Mutations of a minibinder against a Spo0A C-terminal domain protein

The target is a Pumilibacter protein containing the C-terminal domain of the sporulation initiation factor Spo0A, and the sequence used may represent only one domain. The binder is a 69-residue minibinder. All structures and binding effects described here are predicted by computation, and none has been measured in a laboratory.

Target sequence: MEKQVTRMTVQRLLISLGVTPKSNGYRYLTSAIMIKLEKRPGDVTMLRLCEQLGAENNATAASVERSMRFAIERAYNLNKLSGINDLFNAYVITKSPTLSDFIMYLVEYLDSFYQFDDLRIV

Starting binder sequence: VSDLADRLRRVLAEAPDDPDERDRRLRELLAAEDDVGDDVIEMLSDGIDPEVVVRILESAEREARERAA

Here is the predicted structure of the unmutated complex.
């Protein structure tokens, strides 16, 4: 039986990549990734995603997007996003990723490469 | 050129040794930025260049305005 990615799994991954609960974007990114894992690729646009998260959190779509971008940029500037290269065992992060690319990398990892016992990053 | 980045730098350069007073002055400058001010203060506290922070604010604001229009 294939193991299911939980919200806690996503949260632990984000923390390991420098996206921590200090950031408002942390909870938005967690929810965004969970939504993308449930949907087929292309079924949800970034605009629609931010609108949904805004409605659920009494915030504007722009505020949601901005919070997520801040969390990613902070992690990049602290040199924590290179951990994505470790997840793929490949050099995929060469500059600060866009919000869409960041979510895509994590969804792809969790959907294709994740094994429950391998989430530990050493 | 960003006036906000210069104002943030001025607070960081002129701030007293008291981190709480520094953060208070930063929050006053960021009051118009809604609920992202704490994120910005955390980034500045980590030593991230104010220009990086302001670039994100201006980029996201432009994208939001384009979608609303």
């Amino acid at each position: 039986m294939e193991k299911q990615v939980t919200r806690m799994t996503v949260q632990r991954l984000l923390i390991s990549l420098g996206v921590t609960p200090k950031s408002n974007g942390y909870r938005y990114l967690t929810s965004a990734i969970m939504i993308k894992l449930e949907k087929r690729p292309g079924d949800v646009t970034m605009l629609r995603l931010c609108e949904q998260l805004g409605a659920e959190n009494n915030a504007t779509a722009a505020s949601v997007e901005r919070s997520m971008r801040f969390a990613i940029e902070r992690a990049y500037n602290l040199n924590k996003l290179s951990g994505i290269n470790d997840l793929f065992n490949a050099y995929v992060i060469t500059k600060s990723p866009t919000l869409s690319d960041f979510i895509m990398y994590l969804v792809e990892y969790l959907d294709s490469f994740y094994q429950f016992d391998d989430l530990r990053i050493v | 050129v960003s006036d906000l980045a210069d104002r943030l730098r001025r607070v960081l350069a002129e701030a007293p040794d008291d981190p709480d007073e520094r953060d208070r002055r930063l929050r006053e400058l960021l009051a118009a930025e809604d609920d992202v001010g704490d994120d910005v203060i955390e980034m500045l506290s980590d030593g991230i260049d104010p220009e990086v922070v302001v670039r994100i604010l201006e980029s996201a604001e432009r994208e939001a305005r384009e979608r609303a229009a």

The site on the target comprises a loop (Lys22, Ser23, Asn24) and a helical surface running from Ala62 to Leu78. This surface presents the basic residues Arg66, Arg69 and Arg74, the acidic Glu65 and Glu73, and the aromatic Phe70. The binder approaches it mainly with helices 3 and 4 and the loop between them. Each round mutates the template, meaning the best design so far, which is initially the starting binder.

1. Relative to the template, I56K is predicted to weaken the interaction with the target. Ile56, in binder helix 4, packs against the target's Phe70 and Glu73, whereas the lysine variant has no reliable pose. A charged side chain probably suits the aromatic ring poorly, despite the nearby glutamate. The template keeps isoleucine.

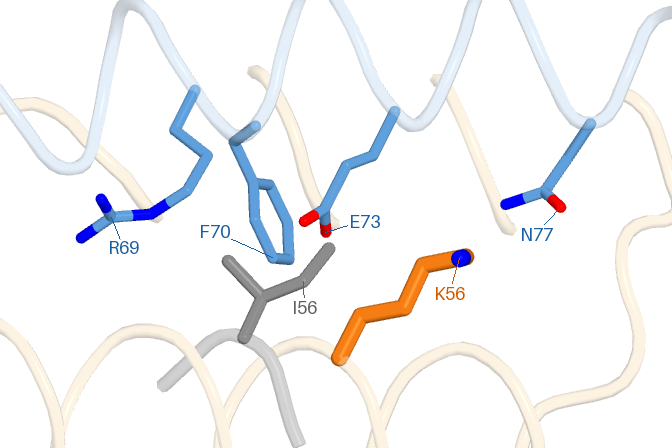
I56K beside the target's Phe70 and Glu73, with the old side chain in gray, the new one in orange and target residues in blue. Throughout, dashed lines are the polar contacts of just the one model drawn; the text counts only contacts that most of the models share.

2. The combination D39Q+E42D+I48N+R67K amounts to a predicted downgrade to binding. In the template, Asp39 hydrogen-bonds to the backbone of target Asn24, Glu42 rests against target Lys22, Ile48 lies on target Arg74 and Asn77, and Arg67 pairs with target Glu65. The variant cannot be placed with confidence, and no single mutation can be blamed. None is retained.

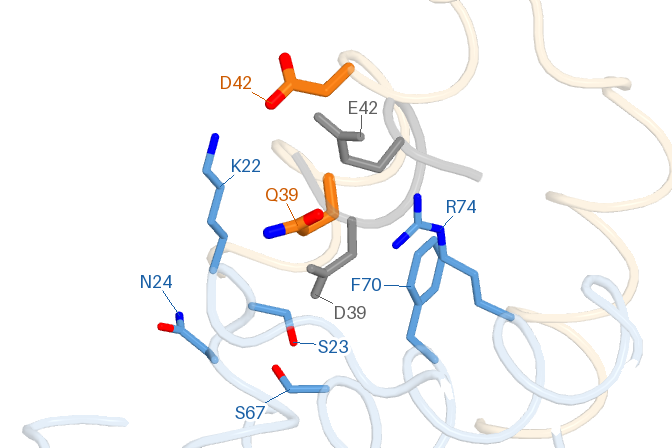
D39Q and E42D near the target's Lys22, Asn24, Phe70 and Arg74.

3. The V52R variant is predicted to leave the binder about as able to bind the target. Val52 in helix 4 touches target Glu73, while the longer arginine reaches target Asn77 and hydrogen-bonds to it. One contact apparently substitutes for the other, and valine stays.

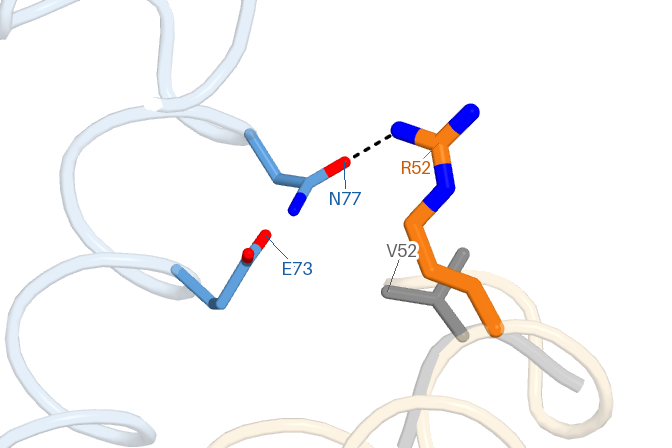
V52R with the target's Glu73 and Asn77.

4. In the model, D39A makes the interaction neither clearly stronger nor weaker. Alanine in helix 3 still touches target Phe70 but gives up the aspartate's contacts with target Asn24, and binder Val40 leaves Phe70. Binder Asp35 gains hydrogen bonds to target Asn24 and Ser67, which may compensate. The template is unchanged.

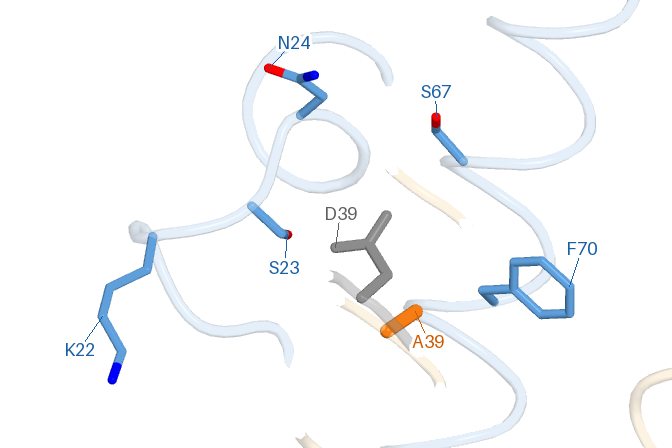
D39A near the target's Asn24, Ser67 and Phe70.

5. I48V can be regarded as a neutral mutation for predicted binding. The shorter loop residue no longer reaches target Arg74 and Asn77, and binder Asp39 loses its bond to the target's Asn24 backbone. New hydrogen bonds from binder Asp35 and Ser59 to target Ser67 and Glu73, respectively, perhaps offset these losses. Isoleucine is kept.

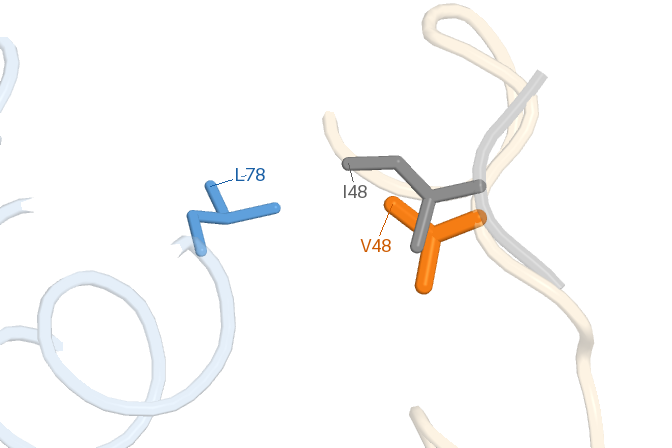
I48V near the target's Leu78, with the old binder laid onto the new pose.

6. The V36A+I48V+L57F+S59V variant is expected to bind roughly as well as the template. The original residues pack on the target's Arg66 and Phe70 (Val36), Arg74 and Asn77 (Ile48) and Phe70 (Leu57), while Ser59 hydrogen-bonds to target Arg69. The variant's pose is uncertain, so the tie is weak evidence that these contacts are dispensable. The set is not adopted.

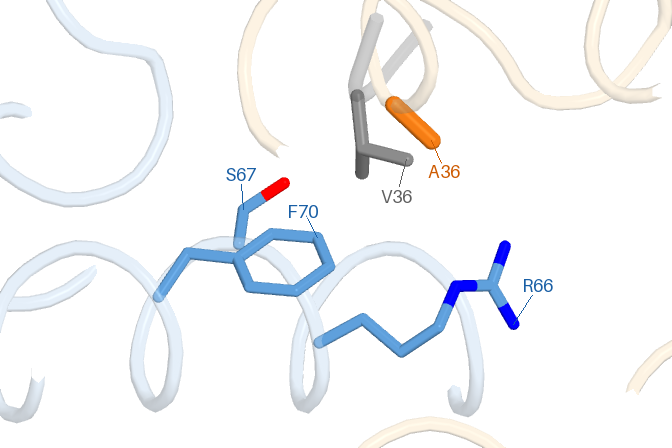
V36A beside the target's Arg66, Ser67 and Phe70.

7. Compared with the template, V36H+M43P weakens the computed interaction. Both helix 3 positions originally pack on target Phe70, with Val36 also meeting target Arg66 and Met43 meeting target Glu73 and Arg74. No dependable pose emerges. Proline lacks the amide hydrogen needed within a helix and is a plausible cause, although histidine may contribute. Both mutations are discarded.

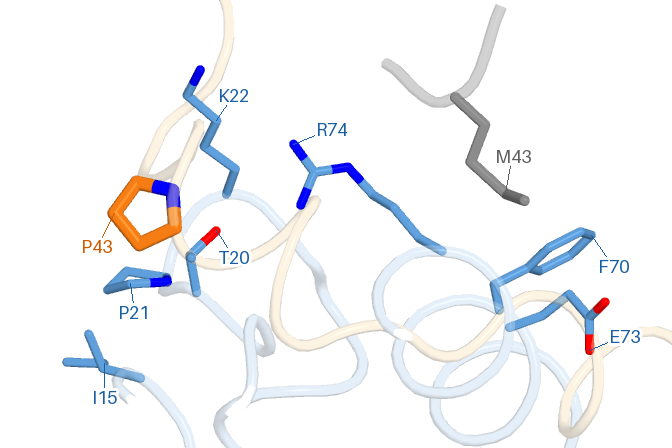
M43P near the target's Phe70, Glu73 and Arg74, with the variant laid onto the earlier design's pose.

8. A60W represents a predicted upgrade to binding. Ala60 in helix 4 touches only target Arg66, whereas tryptophan spreads across target Arg69, Phe70 and Glu73, although binder Ile56 loses contact with Phe70. The broad indole probably helps by covering both the aromatic ring and the aliphatic portions of the charged side chains. This variant becomes the template.

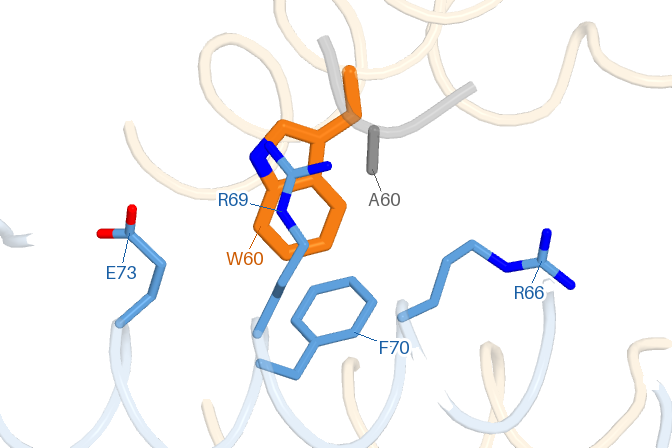
A60W with the target's Arg66, Arg69, Phe70 and Glu73, the old binder being laid onto the new pose.

9. The E42G variant is predicted to leave the binder far better able to bind the target. Glu42 in helix 3 rests against target Lys22, while glycine hydrogen-bonds through its backbone to target Arg74. Binder Ile56 regains Phe70 and binder Trp60 extends to target Ala62 and Glu65, though binder Val40 leaves Phe70. Removing the side chain may let the helices seat more favorably, outweighing glycine's usual cost in a helix. The mutation joins A60W in the template.

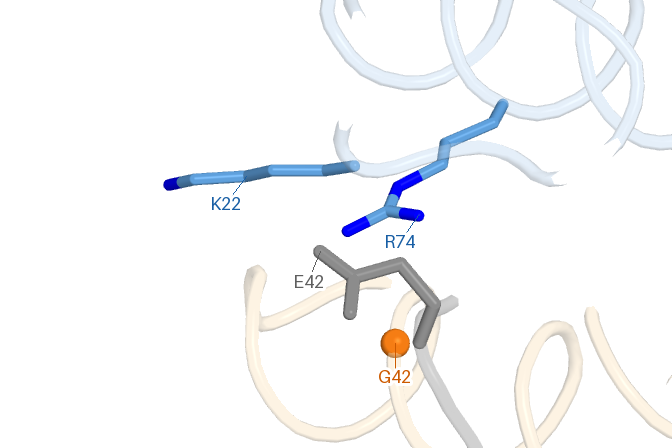
E42G with the target's Lys22 and Arg74.

10. Relative to the template, S2I+R9F makes the predicted interaction much weaker. Neither position, in the N-terminal loop and helix 1 respectively, contacts the target steadily before or after mutation. Yet binder Asp35 loses a salt bridge to target Arg66, and binder Asp39 loses a hydrogen bond to target Asn24. The effect appears indirect, and the pair is dropped.

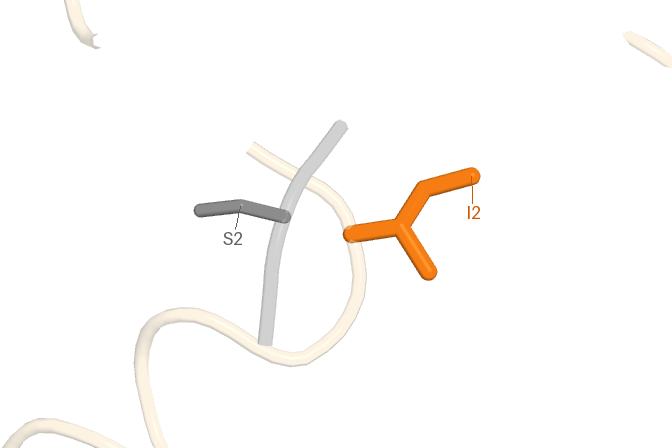
S2I, with no target residue close enough to be drawn.

11. R9F+S45D constitutes a large downgrade to modelled binding. Again, neither site makes a lasting target contact. Binder Asp35, Ile56 and Trp60 lose contacts with target Asn24, Phe70 and Ala62, respectively, while binder Val40 regains Phe70. R9F is shared with the previous round and is therefore suspect, but it has not been tested alone. The template stands.

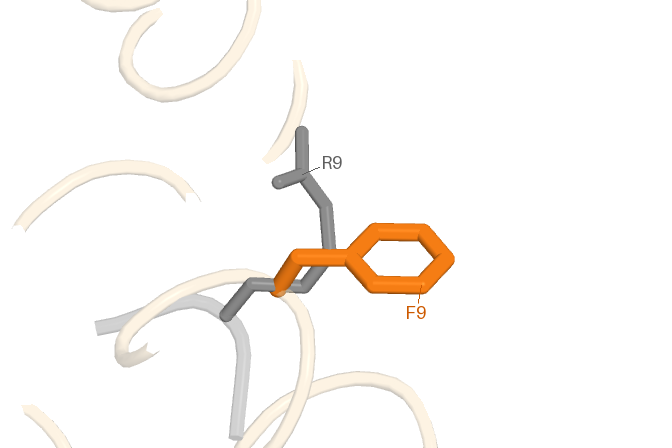
R9F, with no target residue near enough to appear.

12. The I48K variant is expected to be far less able to bind the target. In the current template, loop residue Ile48 nestles against target Arg74, Asn77 and Leu78, whereas lysine yields no trustworthy pose. A positive charge beside Arg74, together with the loss of a compact hydrophobic group, could explain the result. Isoleucine remains.

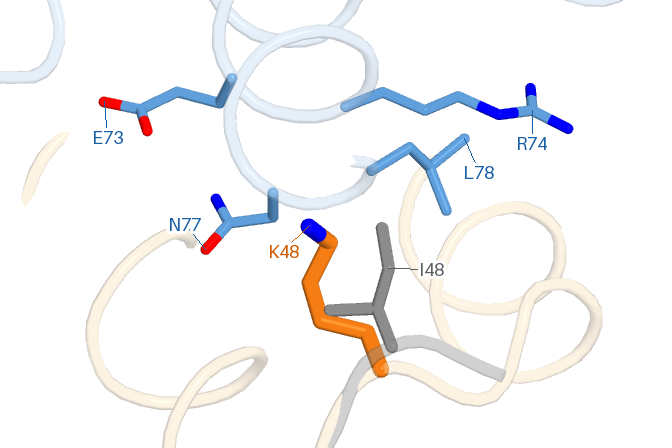
I48K among the target's Arg74, Asn77 and Leu78, with the variant laid onto the earlier design's pose.

13. Against the template, D35R+D46V+I48M+S59Y greatly weakens the predicted interaction. Binder Asp35 and Asp46 form salt bridges with target Arg66 and Arg74, Ile48 packs beside target Leu78, and Ser59 only grazes target Arg69. The variant has no well-defined pose. Removing two acidic partners and adding an arginine probably suits this arginine-rich surface badly, but the mutations cannot be separated. All are set aside.

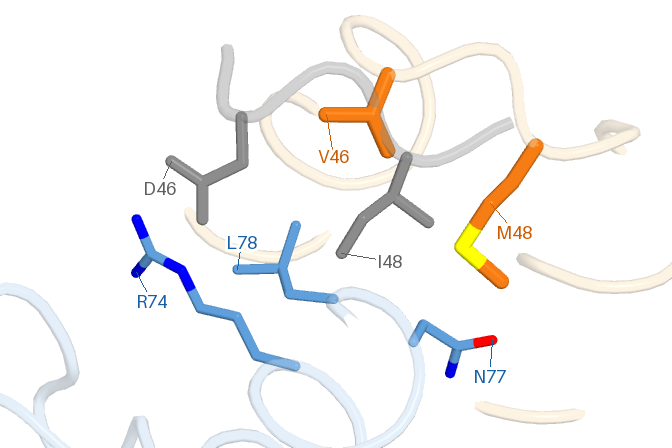
I48M and D46V near the target's Arg74, Asn77 and Leu78, with the variant laid onto the earlier design's pose.

14. W60A can be considered a major downgrade to predicted binding. Tryptophan covers the target's Ala62, Glu65, Arg66, Arg69 and Phe70, of which alanine retains only Arg66 and Phe70. This reversal of round 8 supports the inference that broad coverage matters here, even with binder Gly42 present. Tryptophan stays.

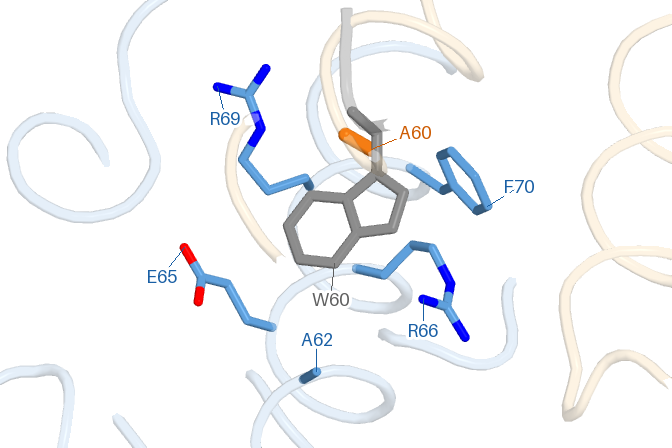
W60A with the target's Ala62, Glu65, Arg66, Arg69 and Phe70.

15. The V1M+V40L+S45D+S59D variant is predicted to leave the binder better able to bind the target. Leu40 in helix 3 reaches target Phe70, which Val40 in the template does not. The other new residues make no steady target contact, and the slight touch of binder Ser59 on target Arg69 disappears. Added packing and extra negative charge near a basic site are both plausible contributors, but neither is isolated. All four mutations enter the template.

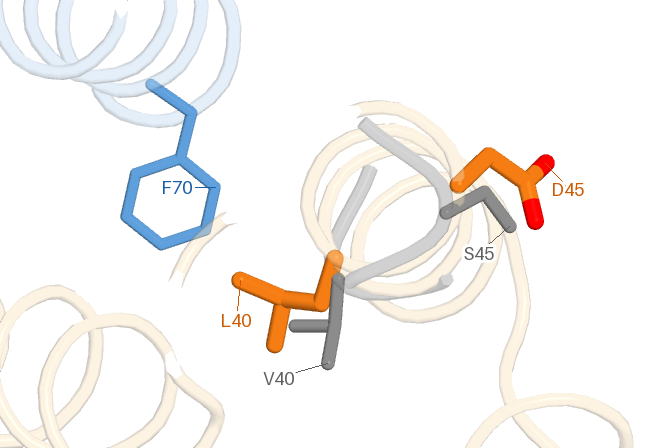
V40L and S45D, shown with the target's Phe70.

16. Relative to the new template, D39Y makes the computed interaction much weaker. Binder Asp39 hydrogen-bonds to both the backbone and side chain of target Asn24 and packs on target Phe70, while the tyrosine variant lacks a credible pose. Since alanine was tolerated in an earlier template, excess bulk is a likelier explanation than lost hydrogen bonds alone. Aspartate is retained.

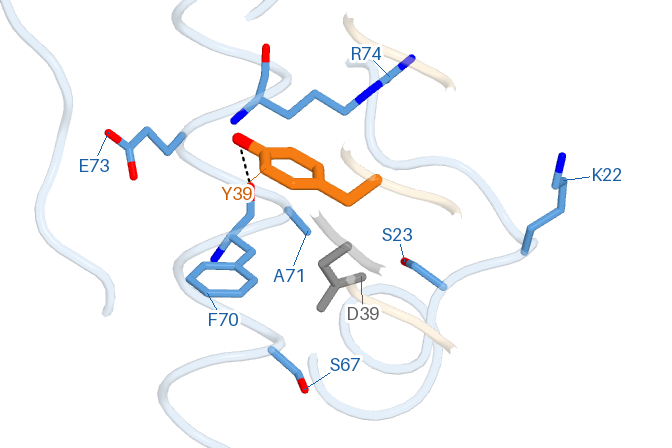
D39Y near the target's Lys22, Ser23, Ser67 and Phe70.

17. I48F amounts to a large predicted downgrade to binding. The isoleucine that fits against target Arg74, Asn77 and Leu78 gives way to a rigid ring, and the complex can no longer be modelled reliably. Taken with the valine and lysine variants, this suggests that the position needs compact shape as well as hydrophobicity. The template is unaltered.

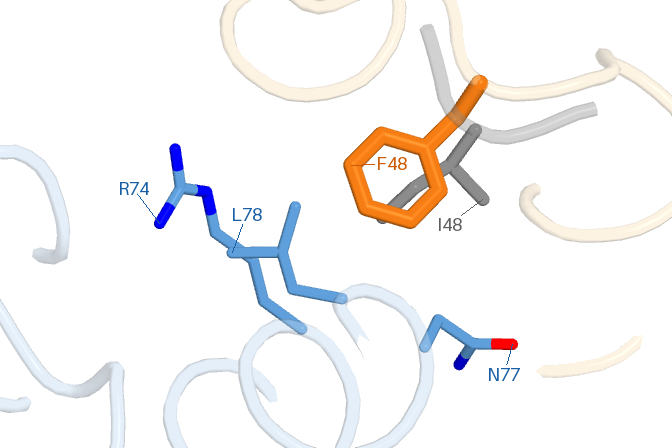
I48F beside the target's Arg74, Asn77 and Leu78.

18. The E63N variant is expected to be about as able to bind the target as the template. Asparagine in helix 4 forfeits the glutamate's salt bridge to target Arg69, but a close approach between binder Arg67 and that same arginine also disappears. The lost attraction and relieved repulsion may cancel. Glutamate is kept.

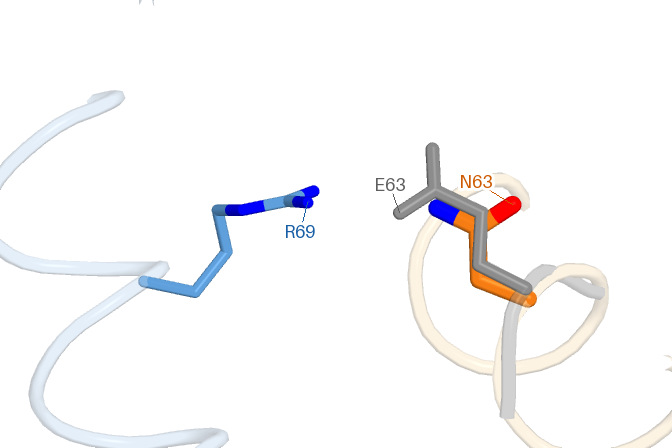
E63N with the target's Arg69.

19. Compared with the template, A32P+D34G strengthens the predicted interaction. Both positions lie in the loop preceding helix 3, and neither has a steady target contact before or after mutation. Binder Val36 loses target Phe70, and binder Arg67 no longer sits close to target Arg69. These contacts do not clearly explain the gain, although proline and glycine may reshape the loop favorably. Both mutations are carried forward.

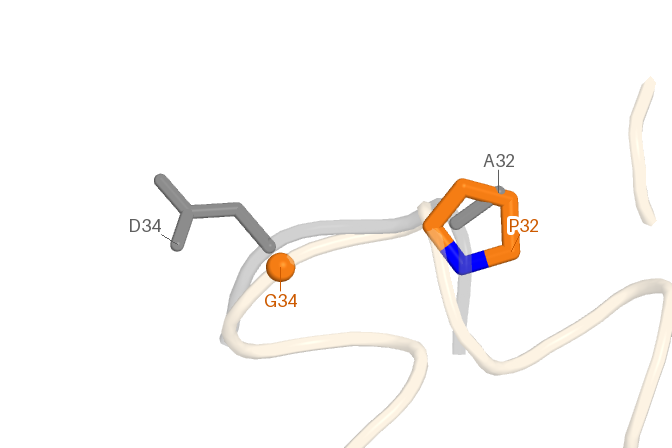
A32P and D34G, with no target residue close enough to be drawn.

The best design overall carries V1M+A32P+D34G+V40L+E42G+S45D+S59D+A60W. It is predicted to bind far better than the starting binder, and its interface is modelled with confidence.

Final binder sequence: MSDLADRLRRVLAEAPDDPDERDRRLRELLAPEGDVGDDLIGMLDDGIDPEVVVRILEDWEREARERAA

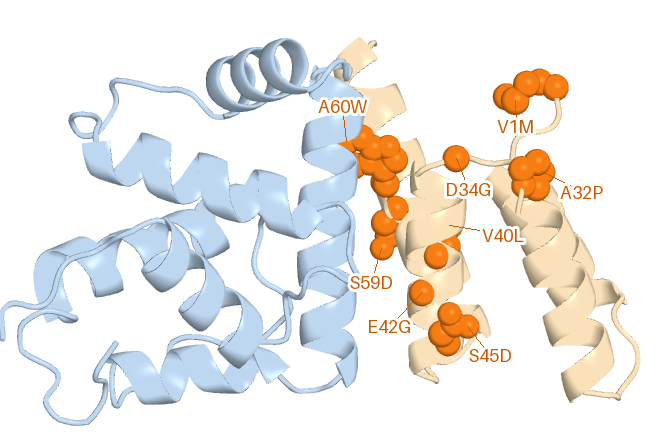
The final complex, with the target in pale blue, the binder in pale orange and side chains that differ from the start as orange spheres.

For this target, the predictions favor hydrophobic coverage of Phe70, supplied by binder Leu40, Met43, Ile56 and Trp60. The clearest individual preferences are for a broad aromatic side chain at binder position 60 and for glycine at position 42, whose backbone meets target Arg74. Binder position 48 favors a compact aliphatic residue against target Arg74, Asn77 and Leu78. Around this core, binder Asp35 and Asp39 engage target Asn24, binder Asp46 pairs with target Arg74, and binder Arg67 pairs with target Glu65, although the value of most of these polar contacts has not been isolated. The predictions disfavor lysine at binder positions 48 and 56, bulky rings at 39 and 48, and alanine at 60. Less certainly, because the evidence comes from combined mutations, they also argue against proline at 43, phenylalanine at 9, and replacing the aspartates at 35 and 46.